# Side-chain swaps in a minibinder against a Pseudorhizobium protein

A cysteine on a largely hydrophobic helix marks this site on the target, a putative ATP-binding component of an ABC transporter from Pseudorhizobium. All structures and outcomes here are computed by a structure prediction model, with no laboratory measurement.

Target sequence: MVELHPQRRAASATARLGRTGRPVVTSGGGKTIDVAPAGLDPGFTPIDLLYSSLASCLAISARIAASELRLLDRLEVVTVQVAGEKAENGPCRIGEIFCELAVEGNLDPAQLAQIAKRAEESAP

Starting 90-residue minibinder: AIIRFRMFDFDEDAFDAFFEGDGSDDDEAAEQVLQVLRTALKMNEQMMKKADEMEDEELKEEDKESLEGSQKELKELIEEFKEKRRRRRG

The two are predicted to dock like this:
């Protein structure tokens, strides 16, 4: 592992979503919200808002996917982490937004893969 | 299961710089930022449609409310970006 990915810790958002309820989103600075807010205090920058919106949306897509597959009663939690990663080798600062989607529950590997794949299809 | 995937090609520093008023004069870079915002909004809108098809009425409402909050925030970011871009261009 050549990179430790320090840019990911500078700006990120993590959404956690249970079988019911709303996503709870934590920014890279540790501030927590349960809805994408308007008029956030100084702890939320425009990039934090973008990442929070993406994380929340993708978490919901996974729960919807589980519902469509009739696996929702087996779903326990969805966790989504969204962060930017800078290109390390280029002279330009073009980076990438990465998403890590974790689905947990009373599900076998094939069922987990089905949920994750369907949820991923909502990403461009 | 954990999956990891790339969502966008994205210049994170350029994104924040445009909102702070230090943004580039490069129309191509500005258009890339706008495209990222529009893509996020499009994903949100697609999820709104899927949520509306859910059988569980309570879960449908919870998902729609969360997505509406995100939609509002993304639309506000897009409008702010457009206004700041217009002011910089003249």

The binder's strand runs beside target Gly95 to Leu101. Its first helix covers target Pro46 and Ile47, while its second and third follow the target helix bearing that cysteine, Cys57. Each step applies swaps to the working design, the best binder so far.

## 1. Ala1Ser and Ile3Val

Ala1Ser with Ile3Val is expected to improve binding. At the start of the binder strand, Ala1 only grazes the target, whereas Ser1 forms a backbone hydrogen bond with target Val103 and touches Leu112. Position 3 exchanges packing against target Leu101 and Glu120 for a backbone bond to Leu101 and contact with Ala116. Longer strand pairing plausibly explains the gain, and both swaps enter the working design.

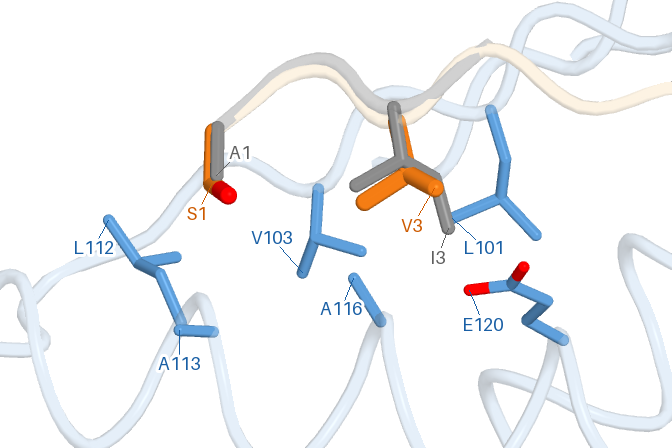
Ala1Ser and Ile3Val, with old side chains gray and new ones orange, beside target Leu101, Val103, Leu112 and Ala116 in blue. The close-ups each come from a single predicted structure, whose polar contacts are dashed; some don't hold up in repeat predictions, and the text doesn't count them.

## 2. Ala40Trp and Leu74His

Against the working design, the Ala40Trp and Leu74His variant is predicted to bind far more weakly. In the second helix, Ala40 touches target Leu54, while the bulky tryptophan also reaches Cys57 and hydrogen-bonds to Ser53. In the third, His74 largely loses leucine's contact with target Ser53. Binder Met43 also leaves target Leu54, suggesting crowding between the helices. Neither swap is kept.

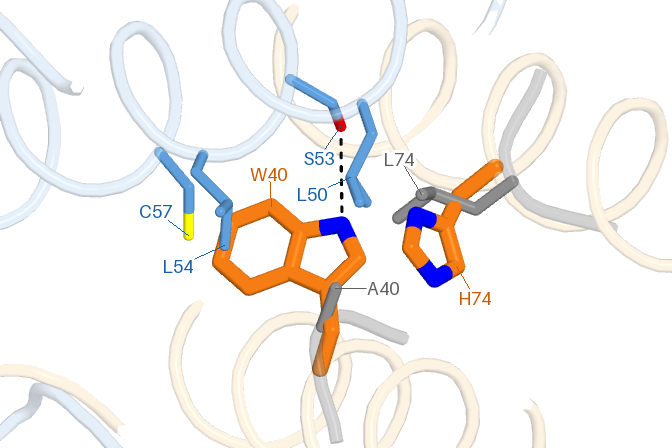
Ala40Trp and Leu74His near target Leu50, Ser53, Leu54 and Cys57.

## 3. Asp63Tyr and Leu74Lys

As a result of Asp63Tyr and Leu74Lys, predicted affinity decreases sharply. In the third helix, Tyr63 replaces a salt bridge to target Arg63 with hydrogen bonds to that arginine and the Gly21 backbone. Binder Lys74 leaves target Ser53 for the Pro37 backbone, and the binder shifts position. Lost charge pairing or lost packing could be responsible, and both swaps are dropped.

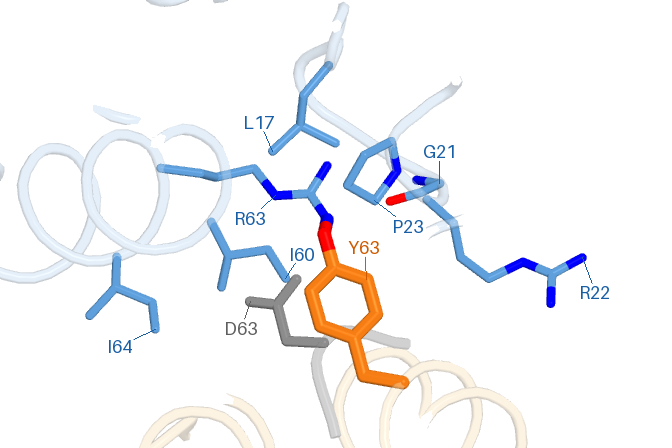
Asp63Tyr among target Gly21, Arg22, Ile60 and Arg63.

## 4. Arg4Trp and Met7Ile

With Arg4Trp and Met7Ile, modelled affinity is diminished versus the working design. On the binder strand, Trp4 still lies against target Phe98 but cannot reproduce arginine's salt bridge to Glu85. The long Met7 side chain reaches target Leu58, Ile97, Cys99 and Pro124, while the shorter, branched isoleucine retains only Ile97. Either loss may matter, and the pair is discarded.

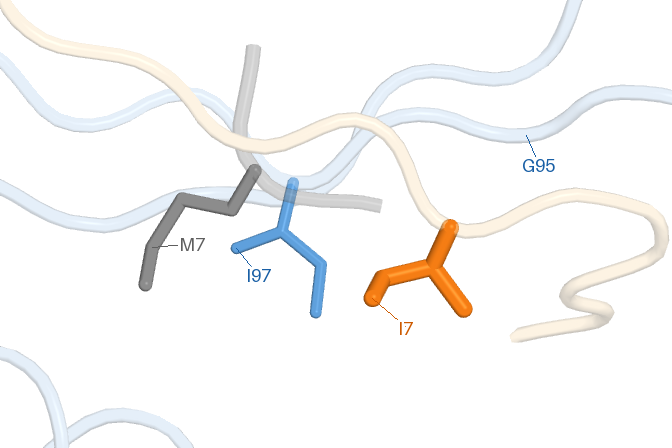
Met7Ile beside target Gly95 and Ile97, with the old binder laid onto the new pose.

## 5. Phe5Met and Asp16Gly

If Phe5Met and Asp16Gly are made, binding is predicted to be much poorer. Binder Met5 preserves the strand's backbone bond to target Cys99 but lacks the ring's contact with Ala123. Binder Asp16 only brushes target Ile47, and glycine makes no steady contact. These small changes hardly explain so large a drop, although glycine may destabilize the first helix. Neither swap is retained.

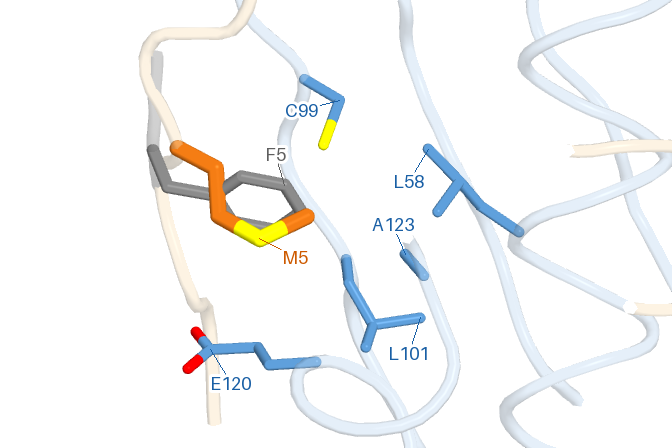
Phe5Met among target Leu58, Cys99, Glu120 and Ala123.

## 6. Ser1Tyr and Met47Thr

If tested, Ser1Tyr with Met47Thr is expected to come out level with the working design. Binder Tyr1 keeps the backbone bond to target Val103 and spreads onto Ala113 and Ala116. In the second helix, Thr47 gives up target Ile64 but hydrogen-bonds to Ser61. Gains and losses may cancel, and the working design stands.

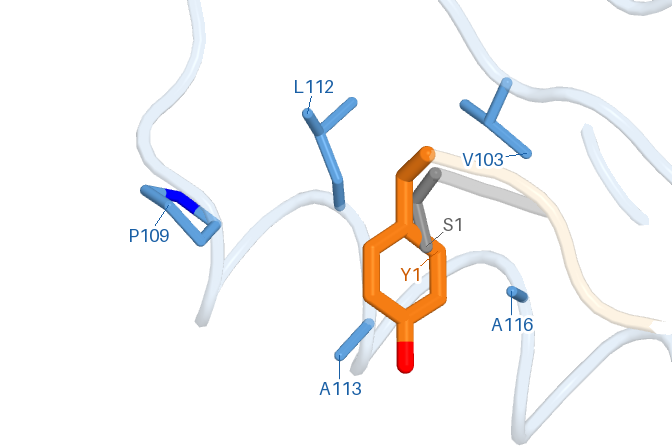
Ser1Tyr near target Val103, Leu112, Ala113 and Ala116.

## 7. Leu37Arg and Lys50Arg

Leu37Arg with Lys50Arg is expected to weaken binding greatly. Before these second-helix swaps, Leu37 skims target Leu50, and Lys50 touches target Ile64 and pairs with Glu68. The variant cannot be placed reliably, so its contacts are unknown. Adding a charge near a hydrophobic patch seems the harsher change, but the effects are not separated. Both swaps are dropped.

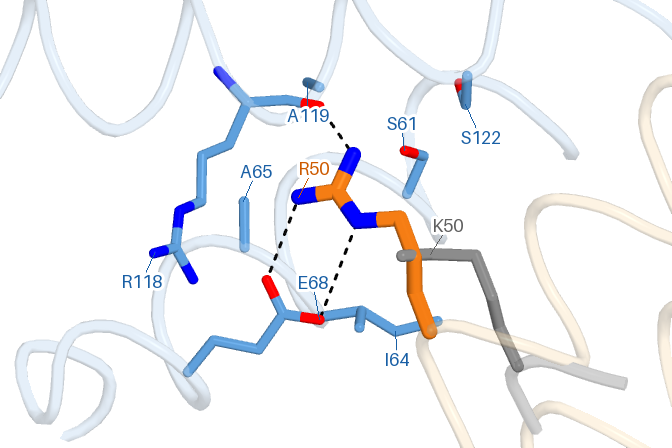
Lys50Arg with target Ile64, Glu68 and Arg118.

## 8. Met54Tyr and Glu73Tyr

The Met54Tyr and Glu73Tyr variant and the working design are predicted to bind about equally. From a binder loop, Tyr54 adds target Arg63 and Ser67 to the existing Ile64 contact. In the third helix, Tyr73 keeps target Leu40 and adds Leu49. The rings cover more surface without evident benefit and are not carried forward.

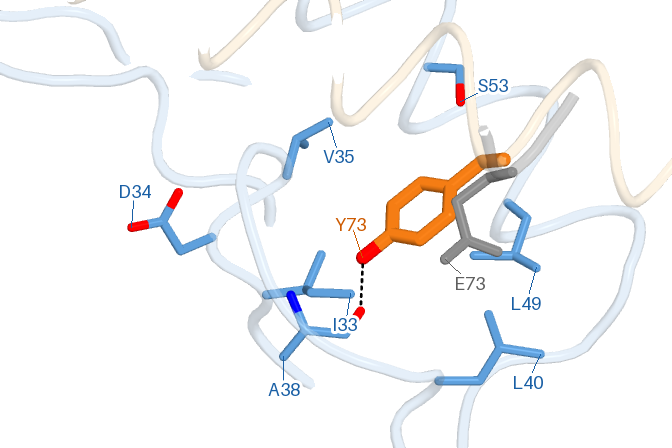
Glu73Tyr near target Val35, Leu40 and Leu49.

## 9. Asp13Thr and Phe19Tyr

After Asp13Thr and Phe19Tyr, computed affinity holds. In the first helix, the neutral Thr13 loses aspartate's salt bridge to target Lys86, which therefore appears dispensable. Binder Tyr19 rests on target Pro46 as phenylalanine does, consistent with their shared ring. The working design is unchanged.

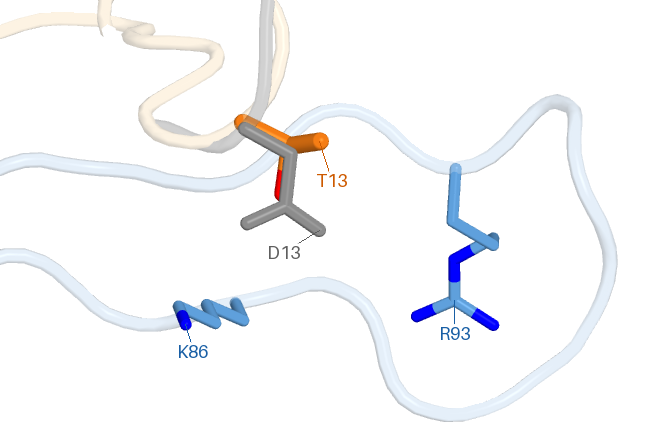
Asp13Thr beside target Lys86 and Arg93.

## 10. Val3Pro and Leu74Arg

With Val3Pro and Leu74Arg, predicted affinity is greatly diminished versus the working design. No dependable bound arrangement emerges. Proline lacks an amide hydrogen and could disrupt the pairing of binder position 3 with target Leu101. Arginine puts a charge where binder Leu74 meets target Ser53. Either could account for the loss, and neither is kept.

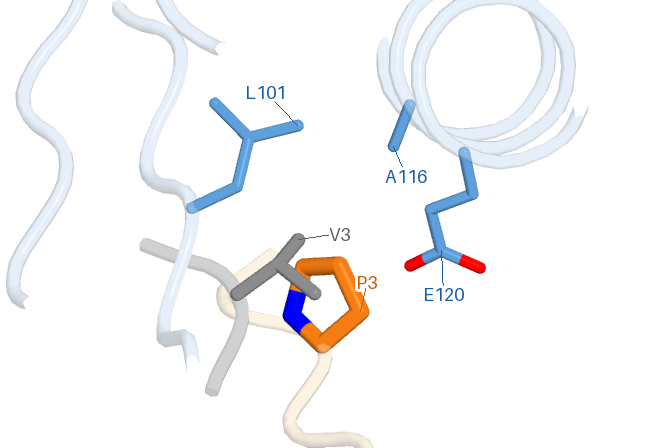
Val3Pro with target Leu101, Ala116 and Glu120.

## 11. Ser1Asn and Phe15Tyr

If Ser1Asn and Phe15Tyr are made, predicted binding is comparable. Binder Asn1 still touches target Leu112 but loses the backbone bond to Val103, suggesting that this bond is not essential. In the first helix, Tyr15 stays on target Pro46, Ile47 and Leu50 and adds a hydrogen bond to the Pro46 backbone, which may compensate. The pair is not adopted.

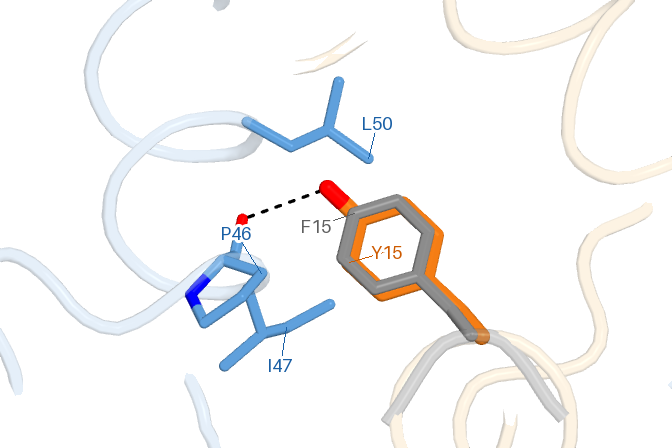
Phe15Tyr against target Pro46, Ile47 and Leu50.

## 12. Phe10Leu and Phe19Met

In a test, Phe10Leu with Phe19Met is expected to finish level with the working design. At the end of the binder strand, the smaller Leu10 gives up target Ile47, Leu50 and Glu96 but keeps Tyr51, Ile97 and the backbone bond to Gly95. Binder Met19 still covers target Pro46. Neither aromatic ring seems required, though the working design stays as it is.

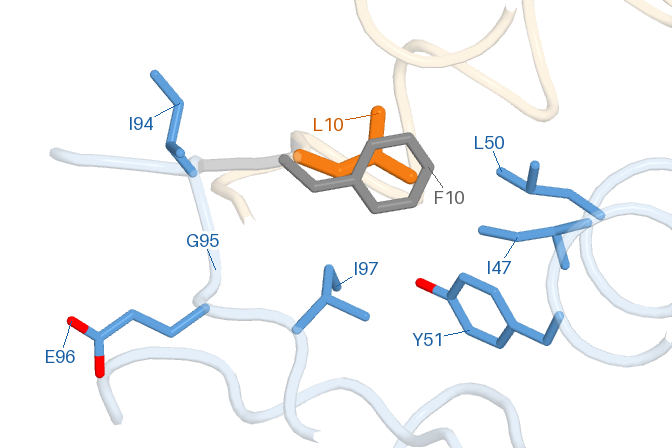
Phe10Leu among target Ile47, Tyr51, Gly95 and Ile97.

## 13. Phe5Leu and Asp63Glu

Phe5Leu with Asp63Glu is expected to weaken binding. Binder Leu5 trades target Leu58, Glu120 and Ala123 for Leu54 and Pro124, and loses its backbone bond to Cys99. The strand's tip also loses contacts. Since binder Glu63 preserves the salt bridge to target Arg63, disturbed strand pairing seems the likelier cause, though this is not isolated. Both swaps are discarded.

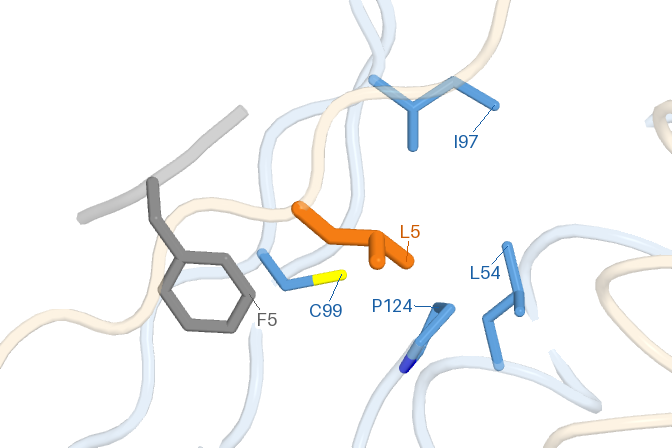
Phe5Leu near target Leu54, Cys99 and Pro124, with the old binder laid onto the new pose.

## 14. Phe19Met and Ser70Ala

The Phe19Met and Ser70Ala variant is modelled to bind about as well as the working design. Binder Met19 again meets target Pro46. In the third helix, Ala70 sits against target Ser53 just as serine does, so the binder's hydroxyl there appears to add little. Neither swap is carried forward.

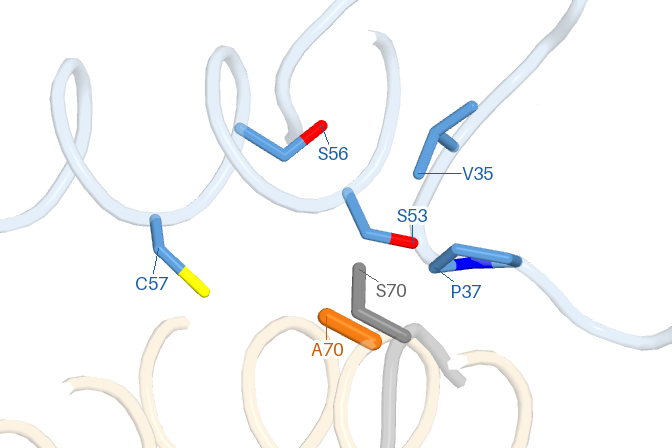
Ser70Ala near target Ser53, Ser56 and Cys57.

## 15. Arg4Tyr and Glu62Pro

As a result of Arg4Tyr and Glu62Pro, predicted affinity decreases. Binder Tyr4 turns toward target Met1 and Glu3, giving up Phe98 and the Glu85 salt bridge. Binder Pro62 loses glutamate's hydrogen bond to the target Gly21 backbone and may strain the third helix. Both changes could contribute, and both are dropped.

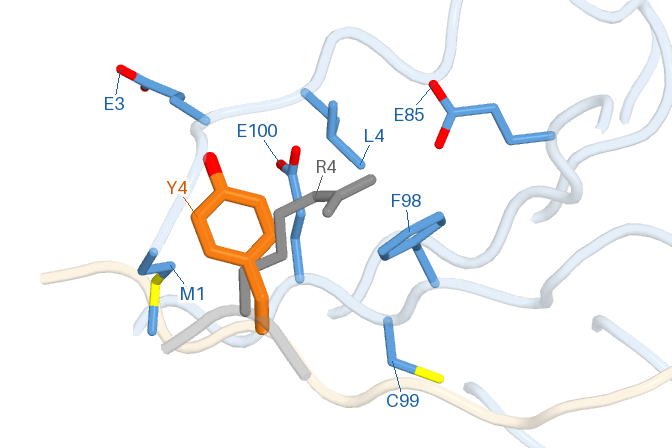
Arg4Tyr with target Met1, Glu3, Glu85 and Phe98.

## 16. Phe10Leu and Met47Ile

With Phe10Leu and Met47Ile, computed affinity is improved over the working design. Binder Leu10 keeps target Ile97 and the backbone bond to Gly95, while neighbouring binder Asp11 gains a salt bridge to target Arg93. Binder Ile47 stays on target Cys57 and Ser61 and exchanges Ile64 for Ser122. The level result with Phe10Leu in step 12 hints at a role for isoleucine, but that step has another partner swap and cannot settle the credit. Both swaps join the working design.

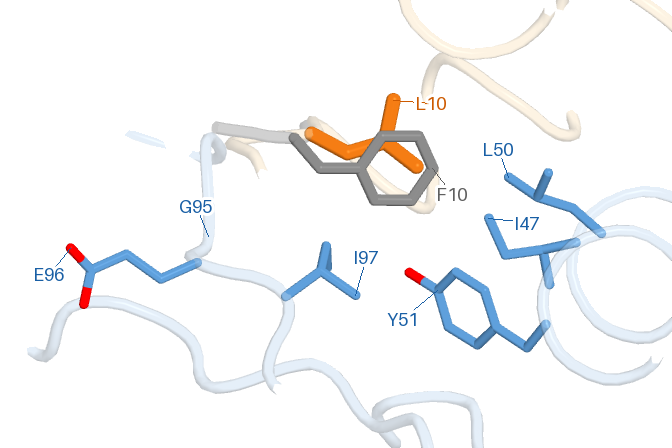
Phe10Leu beside target Leu50, Tyr51, Gly95 and Ile97.

## 17. Val3Ile and Glu76Met

If Val3Ile and Glu76Met are made, binding is expected to be comparable. Restored at binder position 3, isoleucine keeps the backbone bond to target Leu101 and adds Glu120, so the pairing seen in step 1 apparently does not require valine. In the third helix, Met76 only grazes target Leu49. The pair is not adopted.

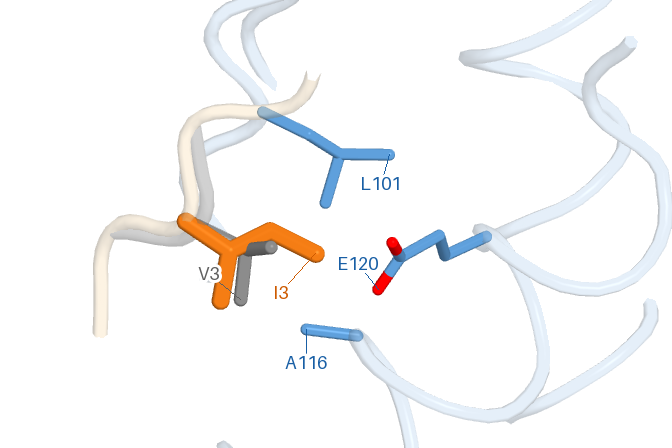
Val3Ile near target Leu101, Ala116 and Glu120.

## 18. Leu10Arg and Phe19Leu

If tested, Leu10Arg with Phe19Leu is predicted to come out far behind the working design. Its placement on the target is too uncertain to assign contacts. Arginine brings a charge to where binder Leu10 meets the hydrophobic target Ile97. That is the more plausible cause, since binder position 19 tolerates tyrosine and methionine against target Pro46, but leucine is not tried alone. Neither swap is kept.

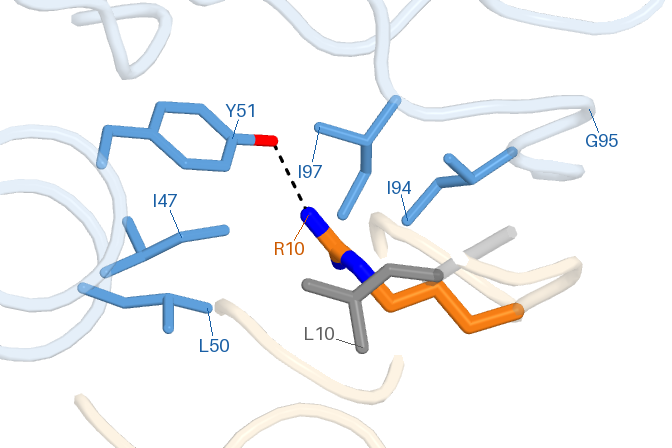
Leu10Arg with target Ile47, Leu50, Tyr51 and Ile97.

## The final design

The best design comes from step 16 and carries Ala1Ser, Ile3Val, Phe10Leu and Met47Ile. It is predicted to bind far better than the starting design, and its interface is modelled with confidence.

Final sequence: SIVRFRMFDLDEDAFDAFFEGDGSDDDEAAEQVLQVLRTALKMNEQIMKKADEMEDEELKEEDKESLEGSQKELKELIEEFKEKRRRRRG

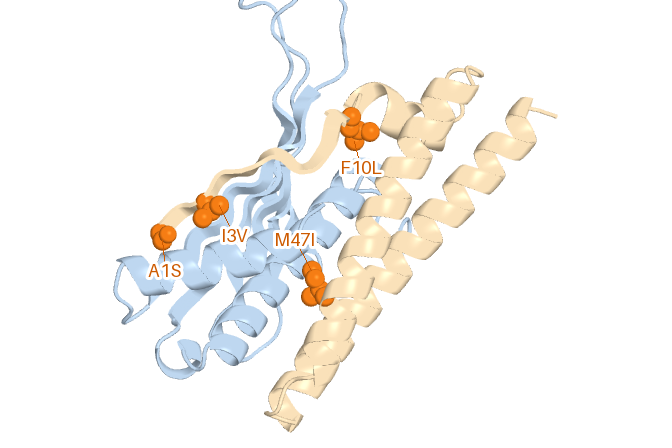
The whole final complex, with the target pale blue, the binder pale orange and side chains that differ from the start as orange spheres.

## What the target wants from a binder

The predictions favor a binder strand whose backbone pairs with the target from Gly95 to Val103. Along it, they favor valine or isoleucine at position 3, Arg4 opposite target Glu85, aromatic Phe5, long hydrophobic Met7, and a hydrophobic residue such as leucine at 10. Position 1 accepts serine, tyrosine or asparagine.

On the binder helices, the favored arrangement has an aromatic ring at 15 over target Pro46, Ile47 and Leu50, and hydrophobic Met43, Ile47 and Leu67 around target Cys57. Binder Asp63 pairs with target Arg63, and binder Leu74 covers target Ser53. The swaps tried at binder positions 13, 54, 70, 73 and 76 make little predicted difference.

Because every swap comes with a partner, individual liabilities remain inferences. The predictions disfavor variants with proline at binder position 3 or 62, glycine at 16, aromatic residues at 4, 40 or 63, methionine or leucine at 5, arginine at 10 or 37, and histidine, lysine or arginine at 74.